Designing a minibinder against a DUF551 domain

The binder covers two adjoining surfaces of a DUF551 domain-containing protein from Erwiniaceae: a helical face rich in leucine and isoleucine, and a set of strands bordered by aromatic and acidic loops. The binder has 90 residues, with a long first helix, an arginine-rich loop and a second helix.

Target sequence: MRITEEALNEAIEGKRELGEIGLRFALKELRDFRQGLQWISVSEKLPDKEAWYLVKTVFNDSRYEVQRWDDKGRTWLGDDYSYELDDITHYMPIPKSLSASPYP

Starting binder: DEEEEEDAAGASSSSRVRAILILLLPFRPAMAFLRAIAEKREQRRRRRRRRRRRRRRDPEDRSAVNREVERVVRDLQALQQILVEIFGIQ

Structure prediction before any mutation:
């Protein structure tokens, strides 16, 4: 569950006061973001799902990229170009379930 | 069970509440942007799988999108560091 963008903006501007429940939702949302932004080393383990990931490369001019893990080929596939296994050092999932639960 | 605890919490944490809310502003669009990139690429993959077996790197053709992805990720990392330093959030 997450507070609306309107409520968020109004609270930041001092035009609305979030109650205890609204604050708990905001803190939970930030915690979920922090926990989701954890790099996983490919040397520790490879992805177990065929999905799109945020990846960290060895190249300074394209350090971060979005690539799909192809489990059958054990390789990374991209939209415009694909990195080789040795080019990617870390990956992290891209969150998919951020739709608000407006009413508990 | 008085309103005193709520008033004290609200007053003592007013600037921290605002800081928390301000940090949400950039996280939400950043995550939405990354998700939209992934979703659009998945849609293209379903339509054009055969053509995209392997491609050579071409910085000029994709630099605008990749620059934006890189900027968003660096901003997210900076925001995450701020969360750790200010709030000790797990």

Every structure here is computed, and every outcome is a model's prediction about the interface rather than a measurement. Mutations are always in the binder, and the target's residues are marked as such. Each mutant is compared with the working design, the best so far.

We begin with N66→G and L76→F in the second helix. N66 grazes target E65 and Y81, and L76 rests on target L37. The mutant scores far below the starting design. F76 still reaches target L37, but G66 has no lasting contact, and binder R74, Q80 and L83 lose packing. A bulkier ring or a helix-weakening glycine could each unsettle this helix.

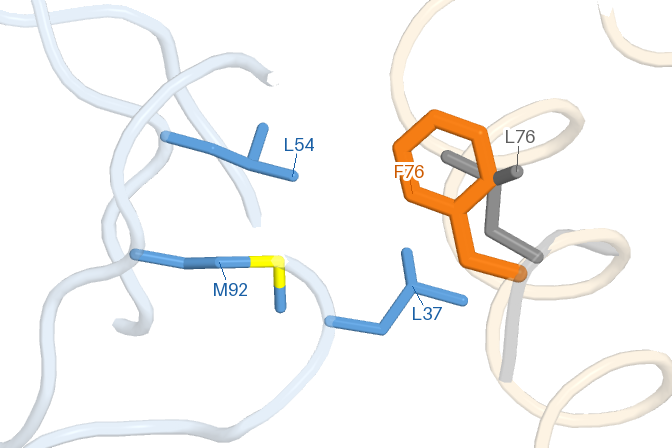
L76→F near target L37, L54 and M92, with the old side chain gray, the new one orange and target residues blue. Dashes in these pictures mark polar contacts in a single prediction; the text counts only contacts that most of the models share.

Next come F27→L, P29→R, R41→K and N66→D. In the first helix, F27 touches target L30, F33 and L37, P29 has no stable partner, and R41 lies against target W52, V66 and D79 while pairing with target E65. N66 is marginal, as before. This mutant scores above the start and becomes the working design, with all four mutations carried forward. R29 forms a salt bridge with target E5, and K41 forms one with target D79. L27 keeps only target F33, and D66 stays peripheral. The new charge pairs and the removal of a helical proline may both help, though neither is tested alone.

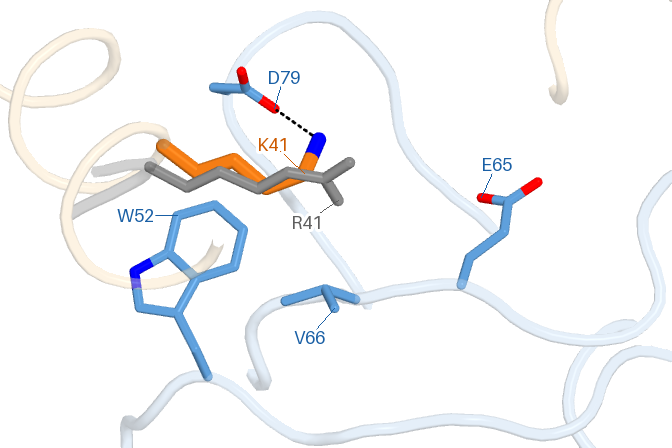
R41→K among target W52, E65, V66 and D79.

Consider R45→M with R52→V. R45 touches target W52 and D79 and sits against the like-charged target R68, while R52, in the loop, skims target L77 and D80. The mutant scores level with the working design, which stays. M45 contacts target W52, L77 and G78, and V52 meets target D80. Removing the apparent repulsion brings no net predicted gain.

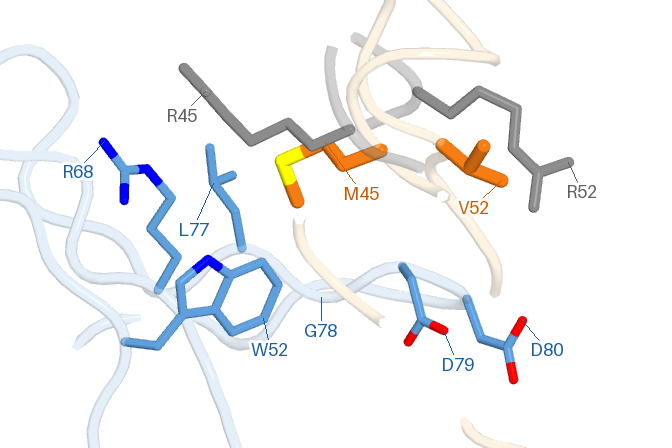
R45→M and R52→V near target W52, R68, L77 and D80.

Another mutant combines L24→R, R28→Y, L34→S and Q77→K. L24 nestles among target L8, A26, E29, L30 and F33. R28 pairs with target E29, hydrogen-bonds to the backbone of target I3 and lies against target R2 and F33. L34 touches target L54, and Q77 brushes target W39 and Y64. The result falls far below the working design, and the model cannot place the binder reliably. Burying a charge at 24 is one plausible cause among several.

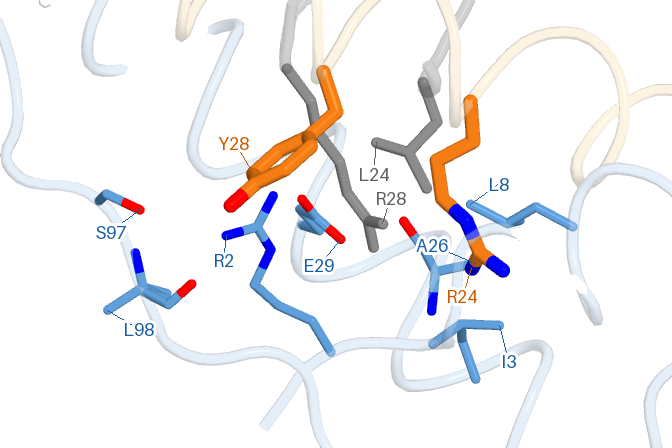
L24→R and R28→Y near target I3, L8, A26 and E29, with the mutant laid onto the earlier pose.

Now take R54→S and D66→I. R54 makes a backbone hydrogen bond to target S82, and D66 only just reaches target Y81. The two designs score about the same, so neither mutation is kept. S54 loses its hold, while I66 meets target S62 and E65, so gains and losses may cancel.

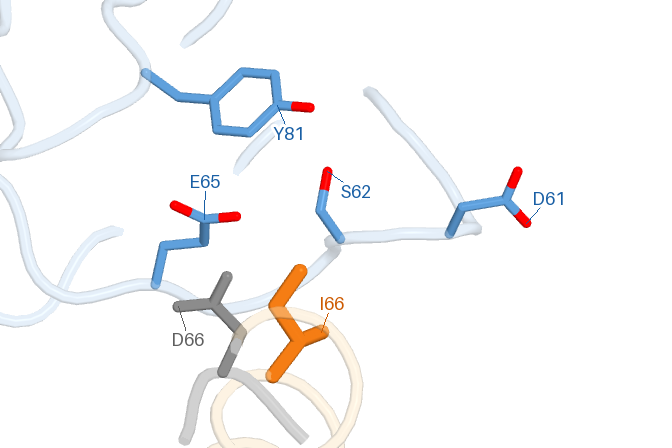
D66→I near target D61, S62, E65 and Y81.

R48→Y and R62→H replace two arginines. R48 bonds to the backbone of target D79 and pairs with target D80. R62 bonds to the backbone of target D61 and touches target S62. The mutant scores on a par with the working design. Neither new residue holds a contact, which suggests that these arginines contribute little.

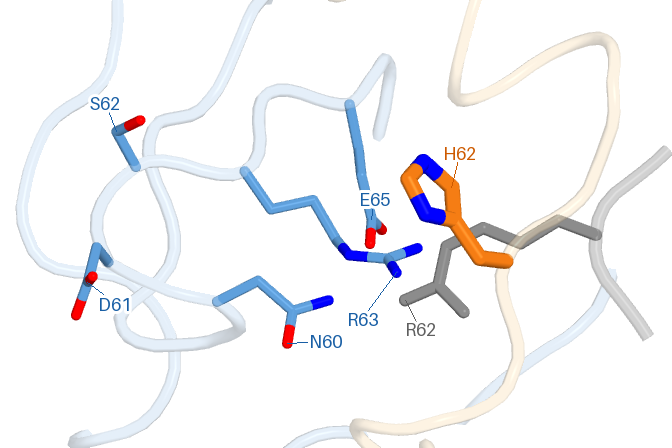
R62→H near target D61, S62 and R63.

In L25→M with R48→M, the leucine being replaced lies against target E5 and L8, and the arginine is the one beside target D79 and D80. The score is essentially unchanged. M25 keeps both neighbours, as suits a similarly sized nonpolar side chain, and M48 lets go of the target at no evident cost.

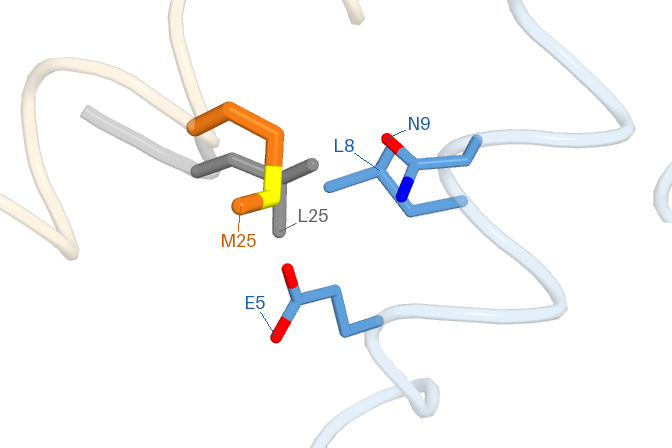
L25→M near target E5, L8 and N9.

The next set is R29→K, R51→E, V73→Q and L76→Y. R29 pairs with target E5, R51 touches target L77, V73 sits on target L54 and Y64, and L76 on target L37. This mutant scores far below the working design. None of the new side chains keeps a stable contact. Polar groups at 73 and 76 probably suit their hydrophobic surroundings poorly, although the lost salt bridge may also count.

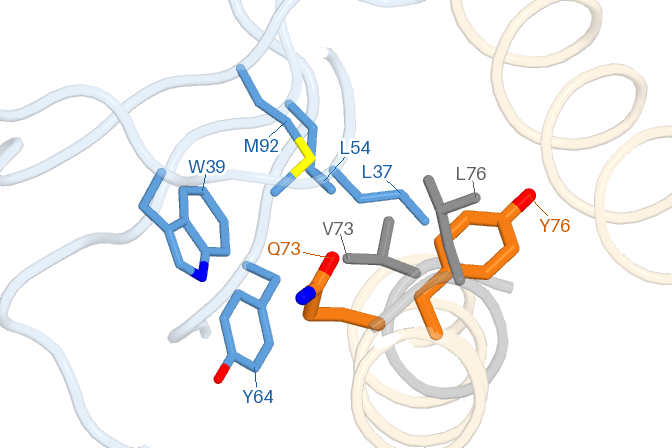
V73→Q and L76→Y near target L37, W39, L54 and Y64.

We turn to R54→L and Q77→M. R54 offers its backbone bond to target S82, and Q77 lightly contacts target W39 and Y64. The mutant scores above the working design and replaces it, so both mutations go forward. L54 keeps the backbone bond and spreads over target L77, D79, D80 and Y81, while M77 settles on target W39. Nearby, binder K41 gains a salt bridge to target D80, and binder R56 gains one to target E84. Added nonpolar packing is a likely reason, especially as serine at 54 showed no benefit, but the credit cannot be divided.

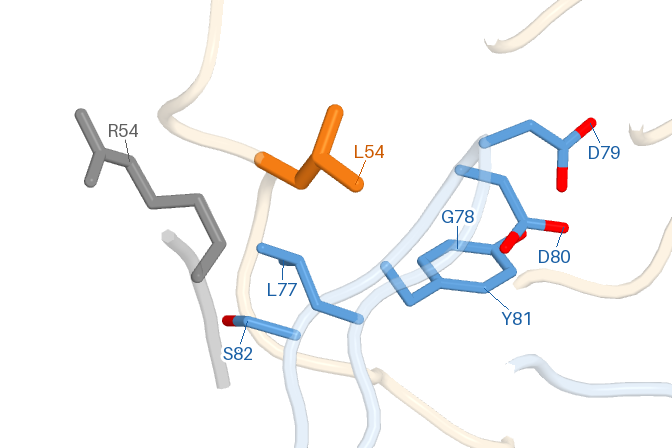
R54→L near target L77, D79, D80, Y81 and S82, with the old binder laid onto the new pose.

On this background come L23→M, R45→Y, R57→F and L83→R. L23 grazes target L30, R45 touches target W52, R68 and G78, and L83 covers target L30, F33 and R34. R57 lies among target F59, Y81 and Y83, pairs with target E65 and hydrogen-bonds to target S62 and the backbone of target S82. The mutant scores below the working design. F57 keeps the aromatic neighbours but none of the polar bonds, and R83 leaves its patch. These losses seem to outweigh a new hydrogen bond from Y45 to target R68. M23 remains marginal.

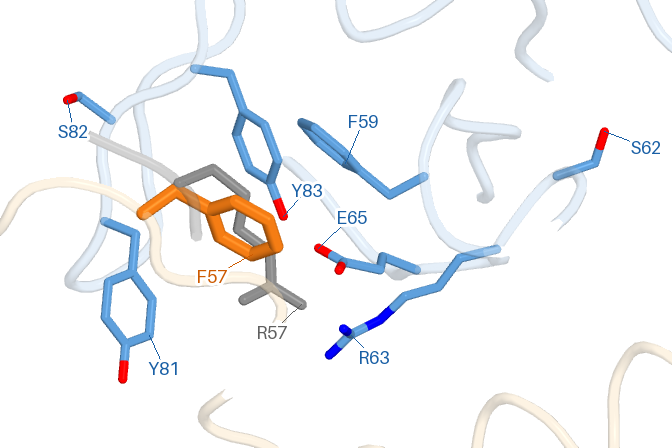
R57→F among target F59, E65, Y81 and Y83.

I22→L and R57→S change a residue resting on target I12 and that same well-connected arginine. This pair also scores below the working design. L22 preserves its contact, whereas S57 retains only target Y81, and neighbouring loop contacts loosen. With the phenylalanine result, this suggests that position 57 benefits from both length and positive charge.

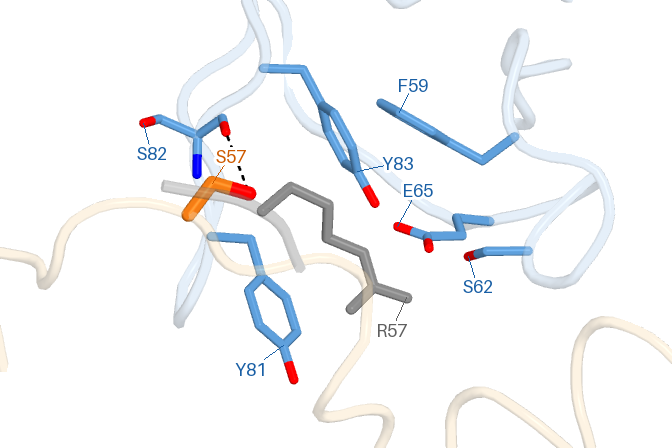
R57→S near target F59, S62, E65 and Y81.

A further mutant carries L21→P, L27→V, R52→Y and G88→W. L21 contacts target L8, I12 and L18, L27 contacts target F33, and the other two have no lasting partners. It scores level with the working design, which is retained. P21 keeps those neighbours and adds target A11, V27 stays on target F33, and Y52 and W88 remain unengaged. Proline may be tolerated because it falls early in the helix.

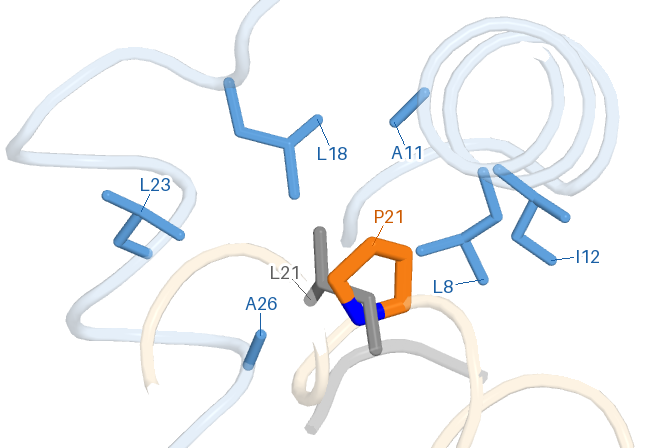
L21→P among target L8, A11, I12 and L18.

Now consider R28→W, A38→L, R62→K and L76→A. R28 holds target E29 and the backbone of target I3, A38 sits against target W52, R62 bonds to target D61, and L76 covers target L37. The score lands far below that of the working design. W28 touches target I3 and L8 without the polar bonds, and A76 scarcely reaches target L37. L38 adds target I94, but binder I37 and E42 lose packing, and K62 moves next to the like-charged target R63. Lost anchoring and crowding could both contribute.

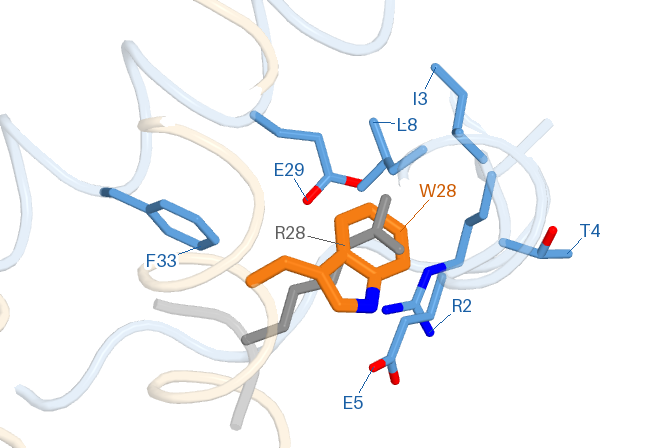
R28→W near target R2, I3, L8, E29 and F33.

R28→P and R44→K alter the arginines paired with target E29 and D79, respectively. The mutant scores below the working design. K44 finds a substitute salt bridge with target D80, but P28 makes no stable contact, and binder L24 and L25 each lose a neighbour. Position 28 is the likelier cause, since proline supplies neither the charge nor a hydrogen-bond donor.

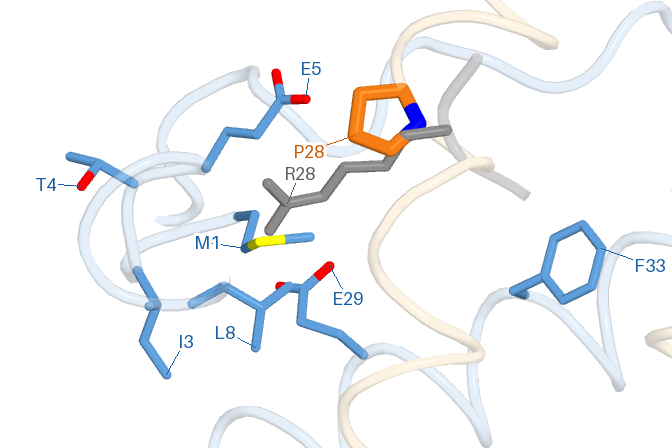
R28→P near target I3, L8, E29 and F33.

The next combination is I22→Y, K41→I, R48→H and Q80→Y. I22 touches target I12. K41 lies on target W52 and V66 and pairs with target D79 and D80. R48 bonds to the backbone of target D79, and Q80 to that of target L37. This one scores below the working design. Y22 keeps its partner, H48 has none, and Y80 lies along target R34, L37 and Q38. I41 gives up target V66 and both salt bridges, a plausible cost beside an acidic loop.

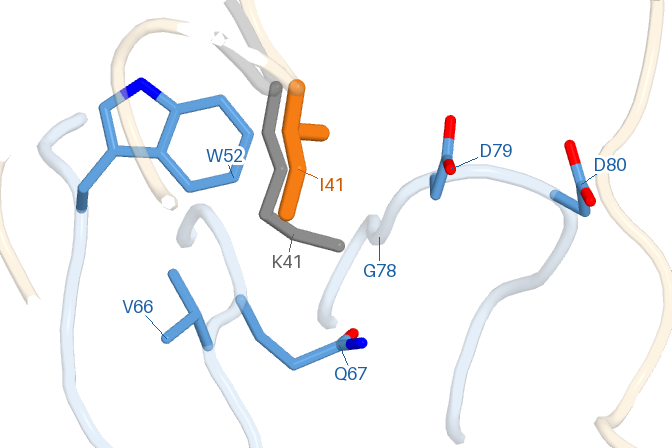
K41→I near target W52, V66, D79 and D80.

I20→A is then paired with Q80→Y. I20 skims target L27 and L30, and Q80 touches and bonds to target L37. The mutant scores about even with the working design and is not adopted. A20 stays marginal, and Y80 trades the hydrogen bond for contact with target R34. This suggests that the previous drop came from mutations other than Q80→Y.

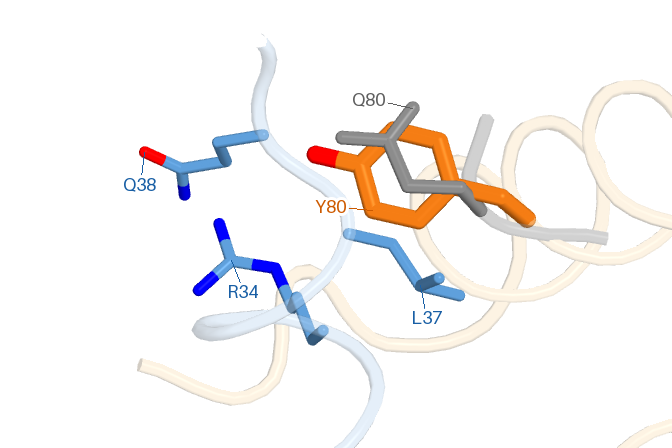
Q80→Y near target R34, L37 and Q38.

Take R28→E, L34→K, R35→Q and M77→F. R28 pairs with target E29, and L34 is in slight contact with target L54, V66 and I94. R35 bonds to the backbone of target I94 and P95, and M77 rests on target W39. The mutant scores far below the working design, with no dependable binding arrangement. E28 would face another acid and K34 would bring charge to a nonpolar patch, but these are inferences from the earlier structure.

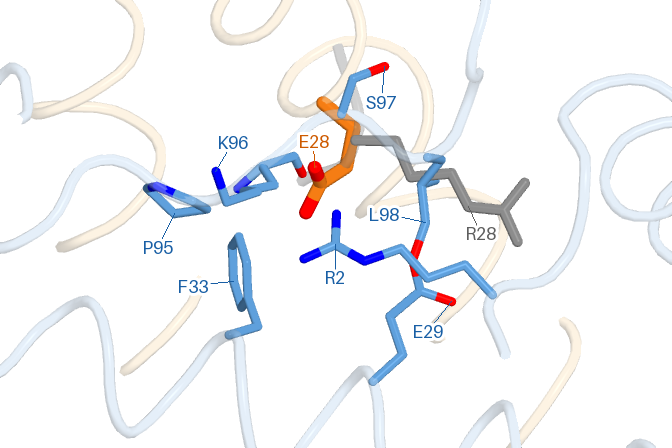
R28→E near target R2, E29 and F33.

Another mutant joins V17→I, R29→K, L34→Q and M77→Q. V17 touches target L23, R29 pairs with target E5, L34 borders target L54, V66 and I94, and M77 meets target W39. It too scores far below the working design, and its placement is uncertain. Every mutant with a polar residue at 34 behaves this way, so the leucine may matter more than its light contacts imply, although it is never changed alone.

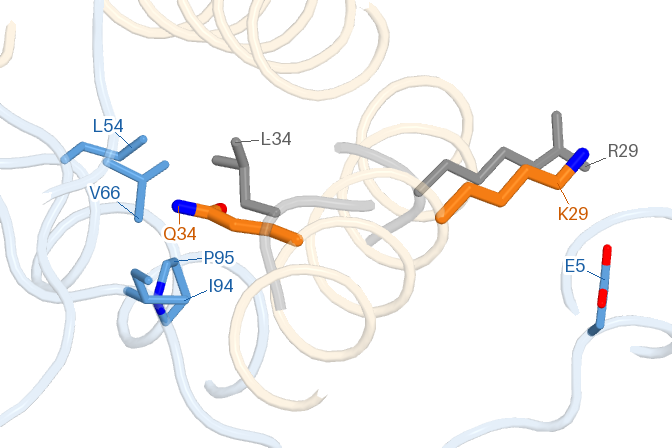
L34→Q and R29→K near target E5, L54, V66 and I94.

The best design overall therefore carries F27→L, P29→R, R41→K, R54→L, N66→D and Q77→M. It scores above the start, and its interface is predicted with confidence.

Final binder: DEEEEEDAAGASSSSRVRAILILLLPLRRAMAFLRAIAEKKEQRRRRRRRRRRLRRRDPEDRSAVDREVERVVRDLMALQQILVEIFGIQ

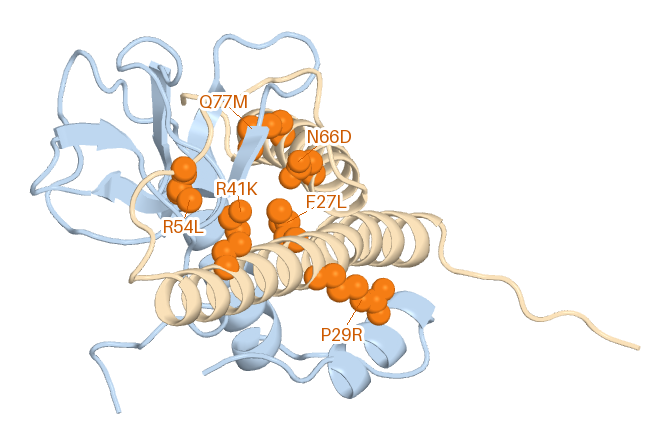
The final complex, with the target pale blue, the binder pale orange and side chains that differ from the start as orange spheres.

What does this target want? Since all mutations come in groups, the lessons for single positions remain inferences. The predictions favor nonpolar binder residues at 21, 24, 25, 27 and 83 against the helical face around target L8, I12, L30 and F33. They also favor L34 and V73 by target L54, L76 on target L37, M77 on target W39 and L54 on the target's acidic loop.

Positive charge is favored where it meets a particular acid: binder R28 with target E29, R29 with target E5, K41 with target D79 and D80, and R57 with target E65. Binder positions 20, 48, 52, 66 and 80 appear more forgiving. The predictions argue against replacing R28 or R57, making 24, 34, 73 or 83 polar, or putting an aromatic ring or an alanine in place of L76.